Researcher: How does an antibody hold a surface that sets acidic side chains beside greasy ones? Charge, hydrogen bonding and hydrophobic packing all have to be satisfied at once. The target is the probable chemoreceptor glutamine deamidase CheD, and the binder is an antibody Fv. Numbering is sequential along each chain.

Target sequence: MTADTLALAPIQGFEHINRYWDRQRGIQAAKLLPGDYYVTDRAELITTVLGSCVAACVYCPGTGAGGMNHFMLPHTDHARFVSPEERCLSRASRYGNFAMEFLINGVLRYGGCRRDLQVKLFGGASVVANLGGVGVSNVEFVLAYVEREGMALVSYDLGGVFPRKIVFDPRTGSVKLKNLEQLTNDTIVRRESSYQQIVNGMAPEGSVELFTG

Starting heavy and light chains: VH: EVQLQESGPSLVKPSQTLSLTCSVTGDSSSSNPWSWIRKFPGNKLEYMGYIFSSGKAYYHPSLKSRISITRDTSKNQYYLQLNSVTTEDTATYYCASFLLDVWGAGTTVTVSS VL: DIVLTQSPATLSVTPGDSVSLSCRASQSVSRGLHWYQQKSHESPRLLIKYATTLESGIPSRFSGSGSGTDFTLSINSVETEDFGMYFCQQSRKKPKTFGGGTKLEIK

This is the structural model for those sequences.
Amino acid sequence: MTADTLALAPIQGFEHINRYWDRQRGIQAAKLLPGDYYVTDRAELITTVLGSCVAACVYCPGTGAGGMNHFMLPHTDHARFVSPEERCLSRASRYGNFAMEFLINGVLRYGGCRRDLQVKLFGGASVVANLGGVGVSNVEFVLAYVEREGMALVSYDLGGVFPRKIVFDPRTGSVKLKNLEQLTNDTIVRRESSYQQIVNGMAPEGSVELFTG
Amino acid sequence: EVQLQESGPSLVKPSQTLSLTCSVTGDSSSSNPWSWIRKFPGNKLEYMGYIFSSGKAYYHPSLKSRISITRDTSKNQYYLQLNSVTTEDTATYYCASFLLDVWGAGTTVTVSS
Amino acid sequence: DIVLTQSPATLSVTPGDSVSLSCRASQSVSRGLHWYQQKSHESPRLLIKYATTLESGIPSRFSGSGSGTDFTLSINSVETEDFGMYFCQQSRKKPKTFGGGTKLEIK
Repeated sequence: MTADTLALAPIQGFEHINRYWDRQRGIQAAKLLPGDYYVTDRAELITTVLGSCVAACVYCPGTGAGGMNHFMLPHTDHARFVSPEERCLSRASRYGNFAMEFLINGVLRYGGCRRDLQVKLFGGASVVANLGGVGVSNVEFVLAYVEREGMALVSYDLGGVFPRKIVFDPRTGSVKLKNLEQLTNDTIVRRESSYQQIVNGMAPEGSVELFTG
Repeated sequence: EVQLQESGPSLVKPSQTLSLTCSVTGDSSSSNPWSWIRKFPGNKLEYMGYIFSSGKAYYHPSLKSRISITRDTSKNQYYLQLNSVTTEDTATYYCASFLLDVWGAGTTVTVSS
Repeated sequence: DIVLTQSPATLSVTPGDSVSLSCRASQSVSRGLHWYQQKSHESPRLLIKYATTLESGIPSRFSGSGSGTDFTLSINSVETEDFGMYFCQQSRKKPKTFGGGTKLEIK
């Protein structure tokens, strides 16, 4: 917290999210790391930096609440094909569904209806330093998810070769995006690699049951 | 910013394979997936299918037995192949973005002896 | 497949008139209904997305309303450049489908 602003108290359940004062925009911001999500109806921004990970920005116009996640799919345990039309769920698809469901349910706790939500999708770059297919898999998942769920996909900026910084205003649904066209930052690659290891390691517990509608 | 251009033959004989190319140009971001749509004489539009940049493709069920959508990443081109065409496949063919907010110019294909 | 029925098939008007074009879906598409304009020798042009949202660069005389199964595209004070075909399209369920179109023509 800075001396330049009145601090908003942490939202219950999101105490671990790094919040700071954005001097250029004159407003508090929440910064998401890989694996985070954050939901708010308050005067604050949500920001993240995306390499191969994806972010969904979900906005409910009727309530003025919105949220953002930041995730990647874990590696699939075996090389079998699962068609989106078949609705069979791999380990990776289950994890991705949870990442989206937690975000969506978080926004809906402020009221509104799922059918009124607006979605914007970002990320999934092919960052040369590591997994060439991970960004592509993340992009395919998140597009398939919003299509299958009949969600209103308002816009997207997916794929490519550059990391992205995005700034989301949950009160309006506005997203500002900057490509980081200088070389990929070692920090971005390291952060995503650490997250990937955690996500891949968590799946062996096998205790998650998914129910698709 | 993103631009789409269809190319291919304007005339194909019945029972042959129709092959079209969609060339994608623009800035570093990409729209994914890319779609193929056709418009028949009489102004009926049909969504044919789409393809991810990974090469994974999805097809309208009525066309699934004869359609193939593929890609060449080195050229940033996407291909439509429709086998065993008949005069009923005469249409203007378009490629478009996933949200159908960016369309190519279209290419008219006539299937005739 | 979700069938979209557009009416009327043809609408003849004088420039300056205000008009409404109808699109009815065979089952609910919620707000997943979009409107396109296609003039002769041109590609389809997105006008309205998700029933009511005006696409960037589209004149404000165009508006959309409805949800579920009944949708309307309205043109307030038709201009000469507005004549052409209008299509609705749904994205709620696979496969994406289009309506049969309404031809807007000069009286």

Modeller: The site has helices carrying Glu140, Leu143 and Glu147, beside a loop and strand with Ala152, Leu153, Val154 and Tyr156. In the starting design, heavy Phe52, Phe98 and Leu99 supply hydrophobic packing, heavy Lys56 pairs with target Glu140, and light Tyr50 covers the loop. Structures and outcomes here are all computed, not measured: they are likely, but nobody has verified them.

Researcher: The first mutant combines heavy S30D with light R31Q, Y50F and R92E. How does it compare with the starting design?

Modeller: It is expected to be a weaker binder, so the starting design stays. Light Tyr50 packs on target Ala152, Leu153 and Val154 and hydrogen-bonds to the backbone of Leu153. Phe50 keeps the packing but loses that bond, probably because it has no hydroxyl. Light Arg31 gives up a slight contact with target Asp116 on becoming Gln, and light Glu92 touches Gly150 less than Arg92 did. Heavy Asp30 swaps marginal contacts with Tyr156 and Leu158 for one with Val136. The four substitutions came together, so their costs can't be separated.

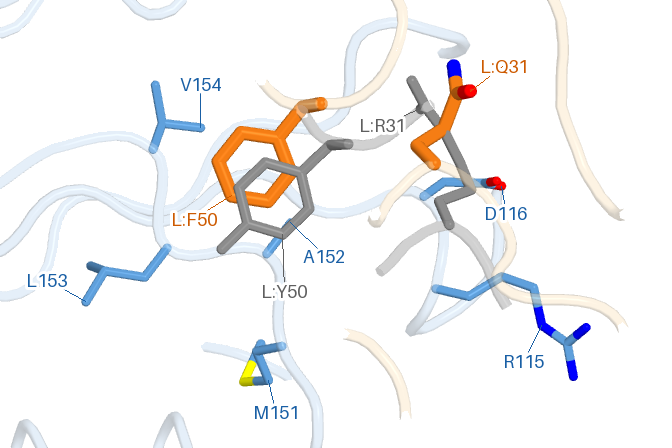
Light Y50F and R31Q, with the old side chains in gray, the new ones in orange and target residues in blue, including Asp116, Ala152, Leu153 and Val154. In every panel, a dashed line is a polar contact in that particular model; the text follows the consensus of the predictions, so the two can differ.

Researcher: What about heavy L99V with light Y50K?

Modeller: This mutant is far inferior by the score, and nothing is carried forward. Heavy Leu99 sits in CDR-H3 against target Leu153 and Tyr156, while light Tyr50 covers the neighbouring loop. With both changed, the model can't place the binder with confidence, so no new contacts can be read. Lys50 probably suits the loop poorly, since it puts a charge where an aromatic ring packed. Val99 is still hydrophobic but smaller, and its share of the loss is unknown.

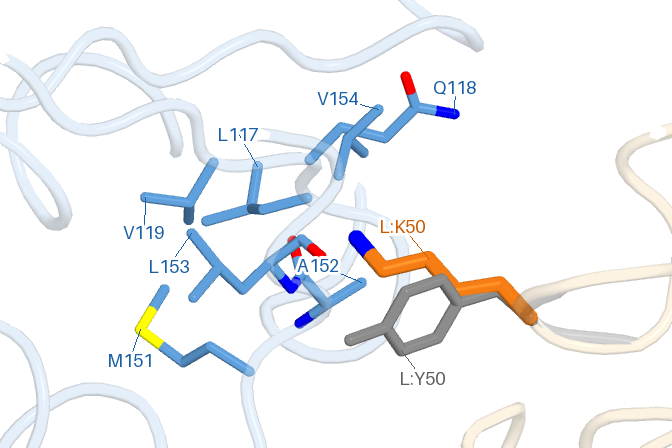
Light Y50K laid onto the earlier design's pose, near target Ala152, Leu153 and Val154.

Researcher: The next mutant changes three CDR-H2 residues, heavy F52R, S54M and K56N, along with light R92H. Does that region tolerate it?

Modeller: It is predicted to bind much worse, and the starting design remains the best so far. Before the change, heavy Phe52 packs on target Glu140 and Leu143, Ser54 hydrogen-bonds to Glu140, and Lys56 forms a salt bridge with the same acid. Light Arg92 rests on Gly150. Afterwards the predicted placement is unreliable. A likely contributor is the loss of Lys56's positive charge opposite Glu140, which neutral Asn can't replace, though no single substitution is isolated.

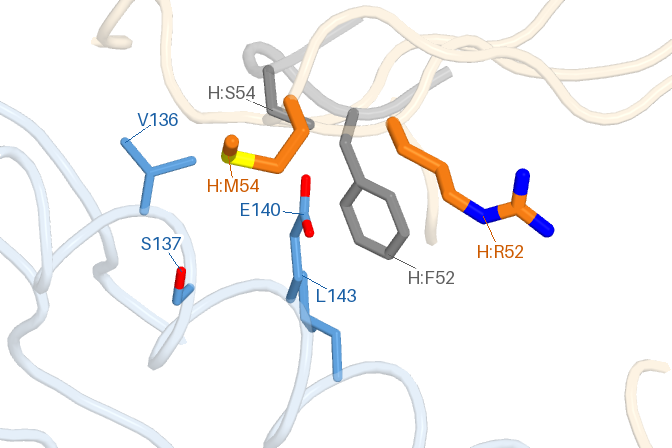
Heavy F52R and S54M, near target Val136, Glu140 and Leu143.

Researcher: Suppose only two heavy-chain residues change: S30D and F52M. Met is at least still hydrophobic.

Modeller: Even so, the mutant is expected to be a far weaker binder, and it is set aside. Phe52 loses its defined packing on target Glu140 and Leu143, and Ser30 its light touch on Tyr156 and Leu158, because the model finds no dependable arrangement for the complex. Asp30 may be unfavourable because it brings a negative charge to a region that already contains target Asp157. Whether that or Met52 does more harm is unresolved.

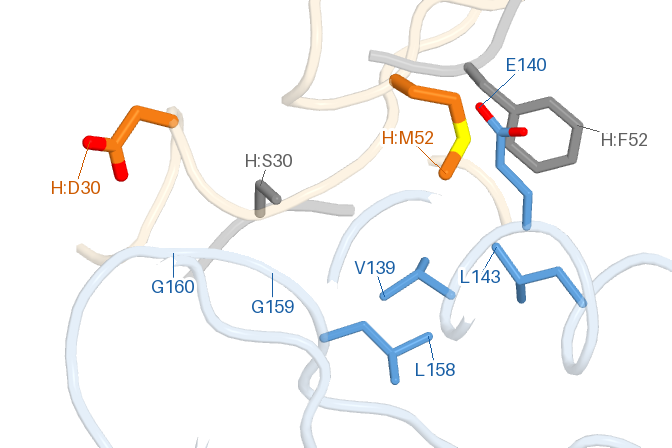
Heavy F52M and S30D, with target Glu140, Leu143 and Leu158 among the residues drawn.

Researcher: Now two neighbours in CDR-H1: heavy S31N and N32Y. Do larger side chains find more to hold?

Modeller: They do, yet the mutant scores about level with the best design so far, which is kept. Asn31 hydrogen-bonds to target Ser126 and the backbone of Gly124, and packs on Val136; Ser31 only grazed Tyr156. Heavy Asn32 used its backbone to hydrogen-bond to Tyr156, whereas Tyr32 both packs on that residue and hydrogen-bonds to it. The whole pose shifts, so new contacts may come at the expense of the old fit. A longer contact list doesn't guarantee a better prediction.

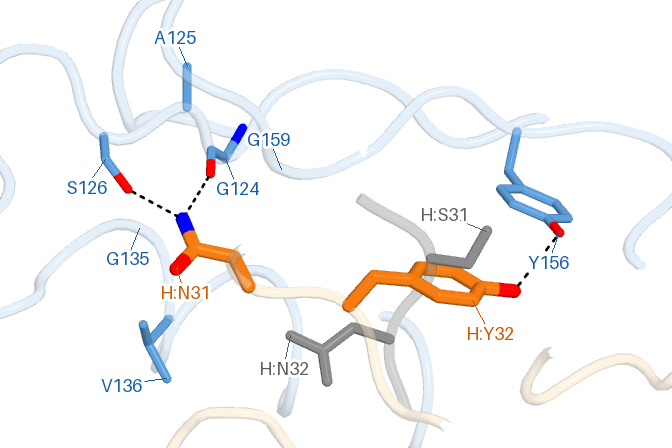
Heavy S31N and N32Y, with the old binder laid onto the new pose, near target Gly124, Ser126, Val136 and Tyr156.

Researcher: What if N32Y is paired with heavy Y58F instead?

Modeller: That pairing is predicted to bind worse than the starting design, which stays in place. Heavy Tyr32 now packs on target Tyr156 and Leu158, but the backbone hydrogen bond made by Asn32 is gone. Heavy Tyr58 had no steady partner, and Phe58 packs on Ser83 and Pro84. The added packing doesn't explain the decline; the lost hydrogen bond may contribute.

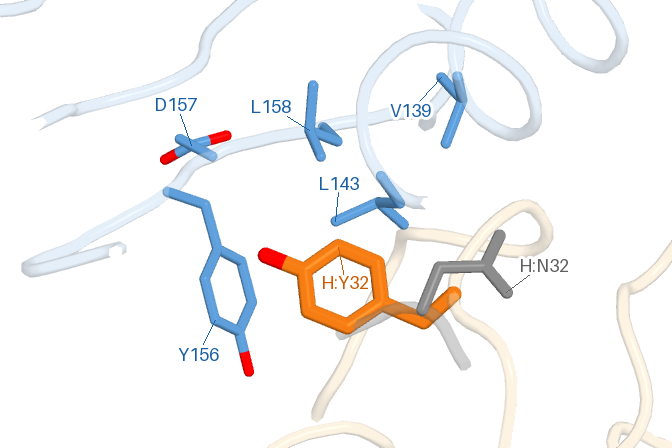
Heavy N32Y, near target Tyr156, Asp157 and Leu158.

Researcher: Next is heavy S29Y together with F98N, one change at the edge and one in CDR-H3.

Modeller: By the score this mutant is inferior by a wide margin, so neither substitution is kept. Heavy Ser29 makes only slight contact with target Asp157 and Arg164. Heavy Phe98 is more embedded, packing on Leu143, Glu147 and Leu153. The mutant has no trustworthy predicted placement. Replacing Phe98 with small, polar Asn probably weakens the hydrophobic centre, although Tyr29 could also be at fault.

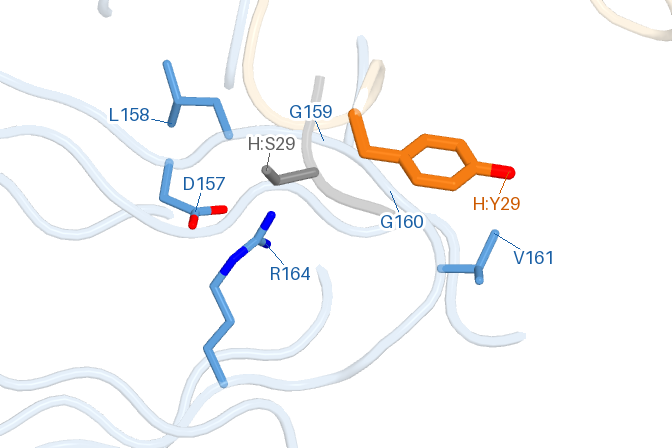
Heavy S29Y, near target Asp157, Leu158 and Arg164.

Researcher: Consider adding positive charge at heavy 30 and keeping it at light 31: heavy S30R with light R31K.

Modeller: This mutant is expected to be a stronger binder than the starting design, and both substitutions are carried forward. The contacts say little about why. Heavy Arg30 has no steady target contact, where Ser30 had slight ones, and light Lys31 stays near target Asp116 much as Arg31 did. Positive charge may suit this partly acidic surface in a general way, but that is a tentative reading, and the two effects aren't separated.

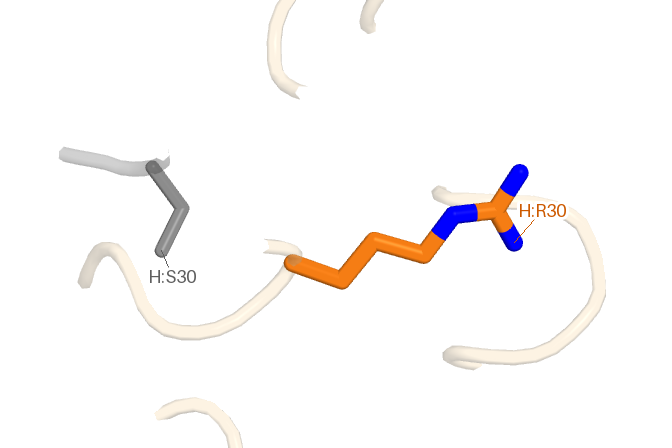
Heavy S30R, with the old binder laid onto the new pose; no target residue is close enough to be drawn.

Researcher: On that new background, what do heavy Y50W and F98R do?

Modeller: They make it a much weaker binder by prediction, so the design with heavy Arg30 and light Lys31 remains the best so far. Heavy Tyr50 had packed on target Glu147 and hydrogen-bonded to it. Heavy Phe98 had packed on Leu143, Leu153 and Tyr156. Neither replacement has a reliable modelled position. Arg98 probably fits badly because it puts a charge into a largely hydrophobic contact, but Trp50 changed at the same time.

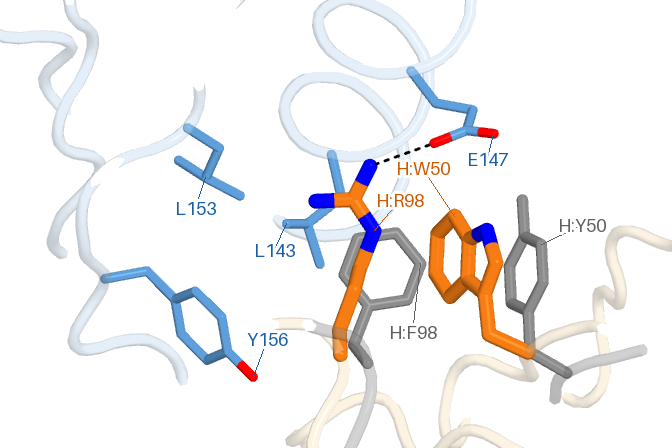
Heavy F98R and Y50W, near target Leu143, Glu147, Leu153 and Tyr156.

Researcher: The next mutant has heavy N32Q and light K96R. Could a longer amide and another arginine help?

Modeller: The prediction is for worse binding, and the best design so far is unchanged. Locally, both substitutions look productive: heavy Gln32 packs on target Tyr156 and hydrogen-bonds to it, and light Arg96 forms a salt bridge with Glu147, which Lys96 only brushed. Elsewhere, heavy Phe52 loses its packing on Leu143, heavy Phe98 its packing on Tyr156, and light Ser30 its packing on Arg115. Those losses probably outweigh the polar gains.

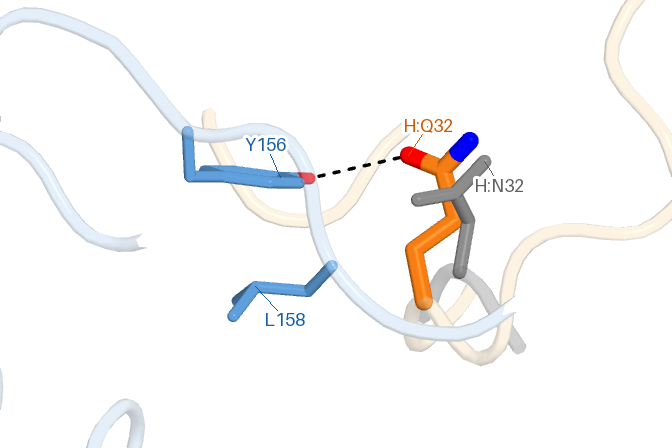
Heavy N32Q, near target Tyr156 and Leu158.

Researcher: What about a broader change: heavy F52Y and L99W, with light Y50K and K94H?

Modeller: This mutant falls far below the best design so far and is not adopted. Four contacts are disturbed together: heavy Phe52 on target Glu140 and Leu143, heavy Leu99 on Leu153 and Tyr156, light Tyr50 on the 152–154 loop, and light Lys94 on Glu147. No credible pose replaces them. Lys50 again trades an aromatic ring for a charge, a plausible source of trouble. Tyr52 and Trp99 are both aromatic, but the mixture can't show whether either would work alone.

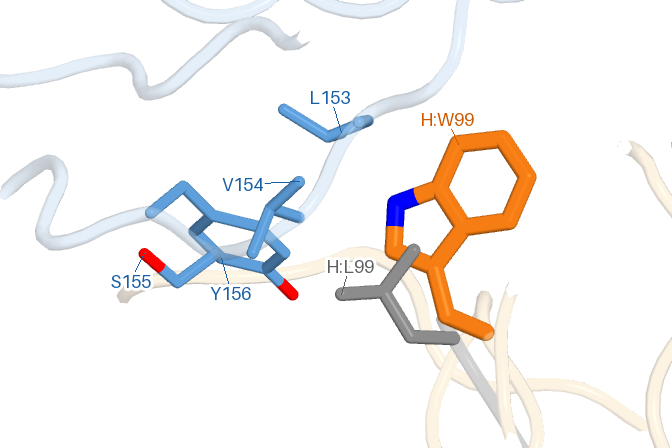
Heavy L99W laid onto the earlier design's pose, near target Leu153, Val154 and Tyr156.

Researcher: Another four-part mutant: heavy S31G, Y50R and F98Y, plus light G32F.

Modeller: It is superior by the score, and all four substitutions join the best design so far. Heavy Arg50 forms a salt bridge with target Glu147, replacing Tyr50's packing and hydrogen bond. Heavy Tyr98 keeps Phe98's packing on Leu143, Leu153 and Tyr156 and adds a hydrogen bond to Glu147. Light Phe32 packs on Gly150, Met151 and Ala152, where Gly32 had no steady contact. Heavy Gly31 makes a backbone hydrogen bond to Tyr156, as Arg30 now does too. The gain plausibly comes from joining charge pairing to aromatic packing, but it belongs to the set.

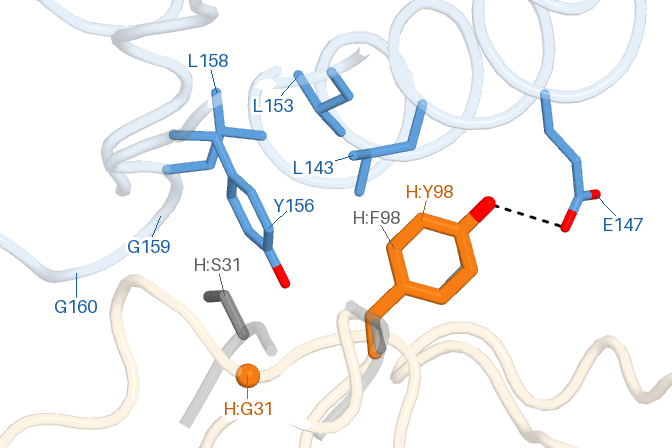
Heavy F98Y and S31G, near target Leu143, Glu147, Leu153 and Tyr156.

Researcher: Can those positions change again? Take heavy R50E and L99Y with light F32V and K94Y.

Modeller: The result is a far weaker binder by prediction, and the previous design is retained. Heavy Arg50 and light Lys94 had both formed salt bridges with target Glu147. Glu50 would instead set negative charge against negative, a likely reason for part of the loss. Heavy Leu99 and light Phe32 also give up their established packing, and the model offers no firm placement from which to judge Tyr99 or Val32.

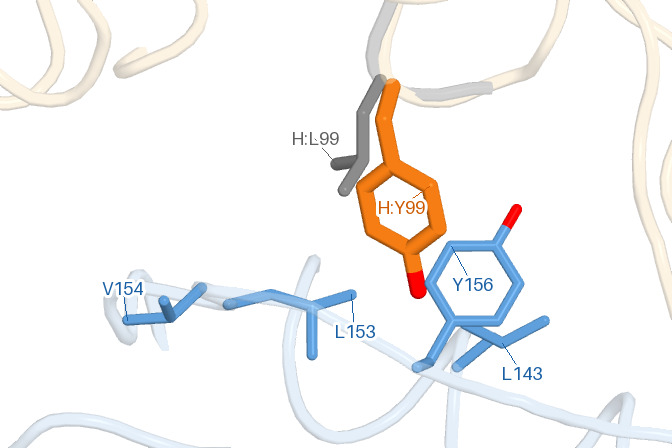
Heavy L99Y laid onto the earlier design's pose, near target Leu143, Leu153, Val154 and Tyr156.

Researcher: A gentler-looking pair is heavy S29V with light F32Y. Does the ring at light 32 carry it?

Modeller: No, the mutant is much inferior by the score, and neither substitution is kept. In the current best, heavy Ser29 hydrogen-bonds to target Asp157 and, through its backbone, to Leu158. Val29 can't make the side-chain hydrogen bond, which may matter here. Light Tyr32 is still aromatic, but the confident packing of Phe32 on Gly150, Met151 and Ala152 isn't recovered. The pair doesn't reveal which change is worse.

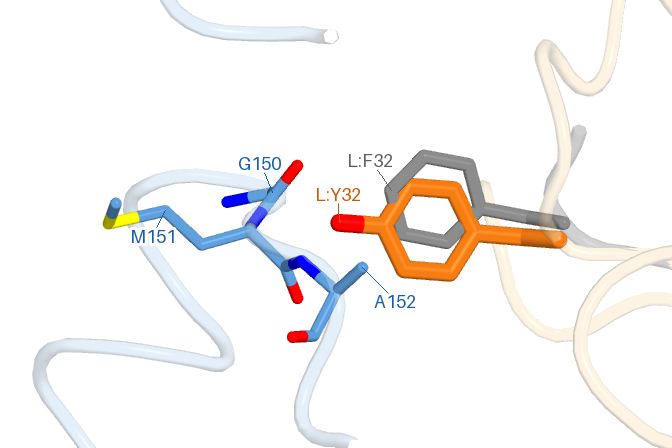
Light F32Y laid onto the earlier design's pose, near target Gly150, Met151 and Ala152.

Researcher: And heavy N32F with Y98T?

Modeller: Predicted binding drops sharply, leaving the best design so far as it was. Heavy Asn32 had offered a backbone hydrogen bond to target Tyr156. Heavy Tyr98 had packed on Leu143, Leu153 and Tyr156 while hydrogen-bonding to Glu147. Neither set of contacts survives in a dependable pose. Thr98 is probably too small to replace the aromatic packing, though Phe32 may add to the damage.

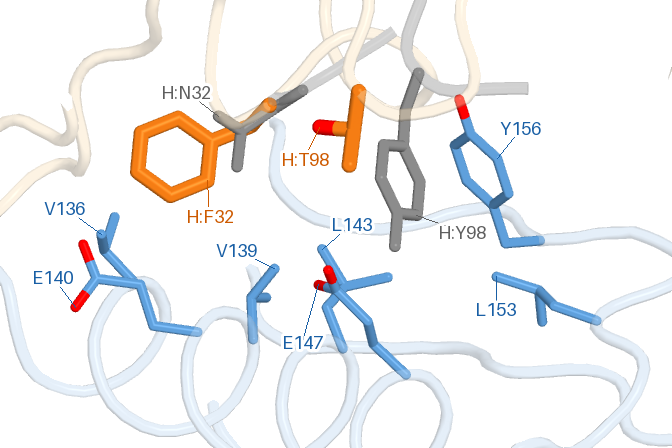
Heavy Y98T and N32F, with target Leu143, Glu147, Leu153 and Tyr156 among the residues drawn.

Researcher: Then heavy S54R with light F32W: more positive charge near Glu140, and a larger ring by the loop.

Modeller: This too is expected to be a far weaker binder, and it is not carried forward. Heavy Ser54's hydrogen bond to target Glu140 and light Phe32's packing on Gly150, Met151 and Ala152 both lose their confident placement. Trp32 may be too bulky for the space Phe32 fills, but Arg54 is an equally open suspect. Opposite charge alone doesn't rescue the mutant.

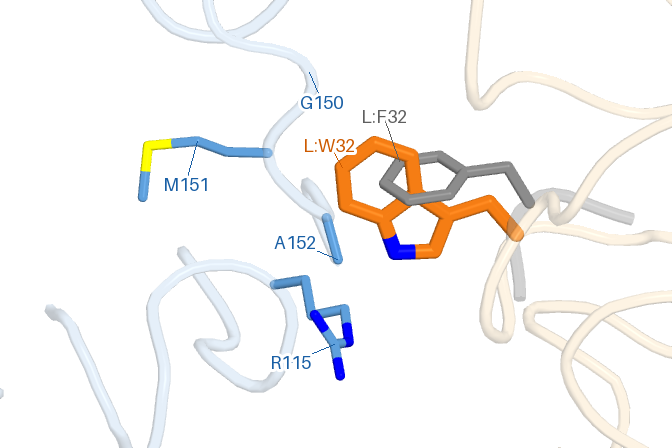
Light F32W, near target Arg115, Gly150, Met151 and Ala152.

Researcher: Which design stands as the overall best, and how far has it come?

Modeller: It is the one carrying heavy S30R, S31G, Y50R and F98Y with light R31K and G32F. It is predicted to bind far better than the starting design, with moderate confidence in its interface.

Final heavy and light chains: VH: EVQLQESGPSLVKPSQTLSLTCSVTGDSSRGNPWSWIRKFPGNKLEYMGRIFSSGKAYYHPSLKSRISITRDTSKNQYYLQLNSVTTEDTATYYCASYLLDVWGAGTTVTVSS VL: DIVLTQSPATLSVTPGDSVSLSCRASQSVSKFLHWYQQKSHESPRLLIKYATTLESGIPSRFSGSGSGTDFTLSINSVETEDFGMYFCQQSRKKPKTFGGGTKLEIK

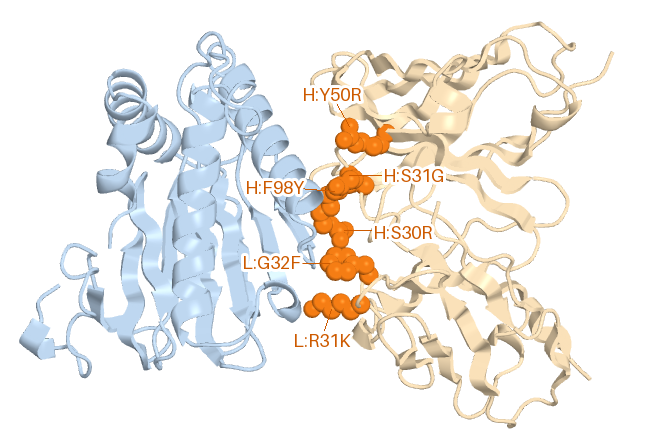
The whole final complex, with the target in pale blue, the binder in pale orange and the side chains that differ from the start as orange spheres.

Researcher: What, then, does this target want from a binder?

Modeller: The predictions favor an aromatic residue at heavy 98, against target Leu143, Leu153 and Tyr156. Phe serves and Tyr sits in the best design, while Asn, Arg and Thr all appear in mutants that fare far worse. They also favor keeping heavy Phe52 and Leu99, though every replacement there was tested alongside others.

Around target Glu147, positive charge at heavy 50 and light 94 looks useful, and an acid at heavy 50 looks risky. For Glu140, the favored partners are heavy Ser54 and Lys56. Light Tyr50 combines packing on the loop with a hydrogen bond to the backbone of Leu153; Phe keeps only the packing, and Lys appears only in mutants that do far worse.

At light 32, Phe is favored over the Val, Tyr and Trp mutants, again with companion changes clouding the comparison. In CDR-H1, the best design keeps Ser29 and Asn32 beside Arg30 and Gly31; larger residues at 32 bring no predicted gain. Asp at heavy 30 is best avoided.

The broad lesson is to match the acids with positive or hydrogen-bonding groups, keep the hydrophobic centre well packed, and distrust a new contact that disturbs the rest.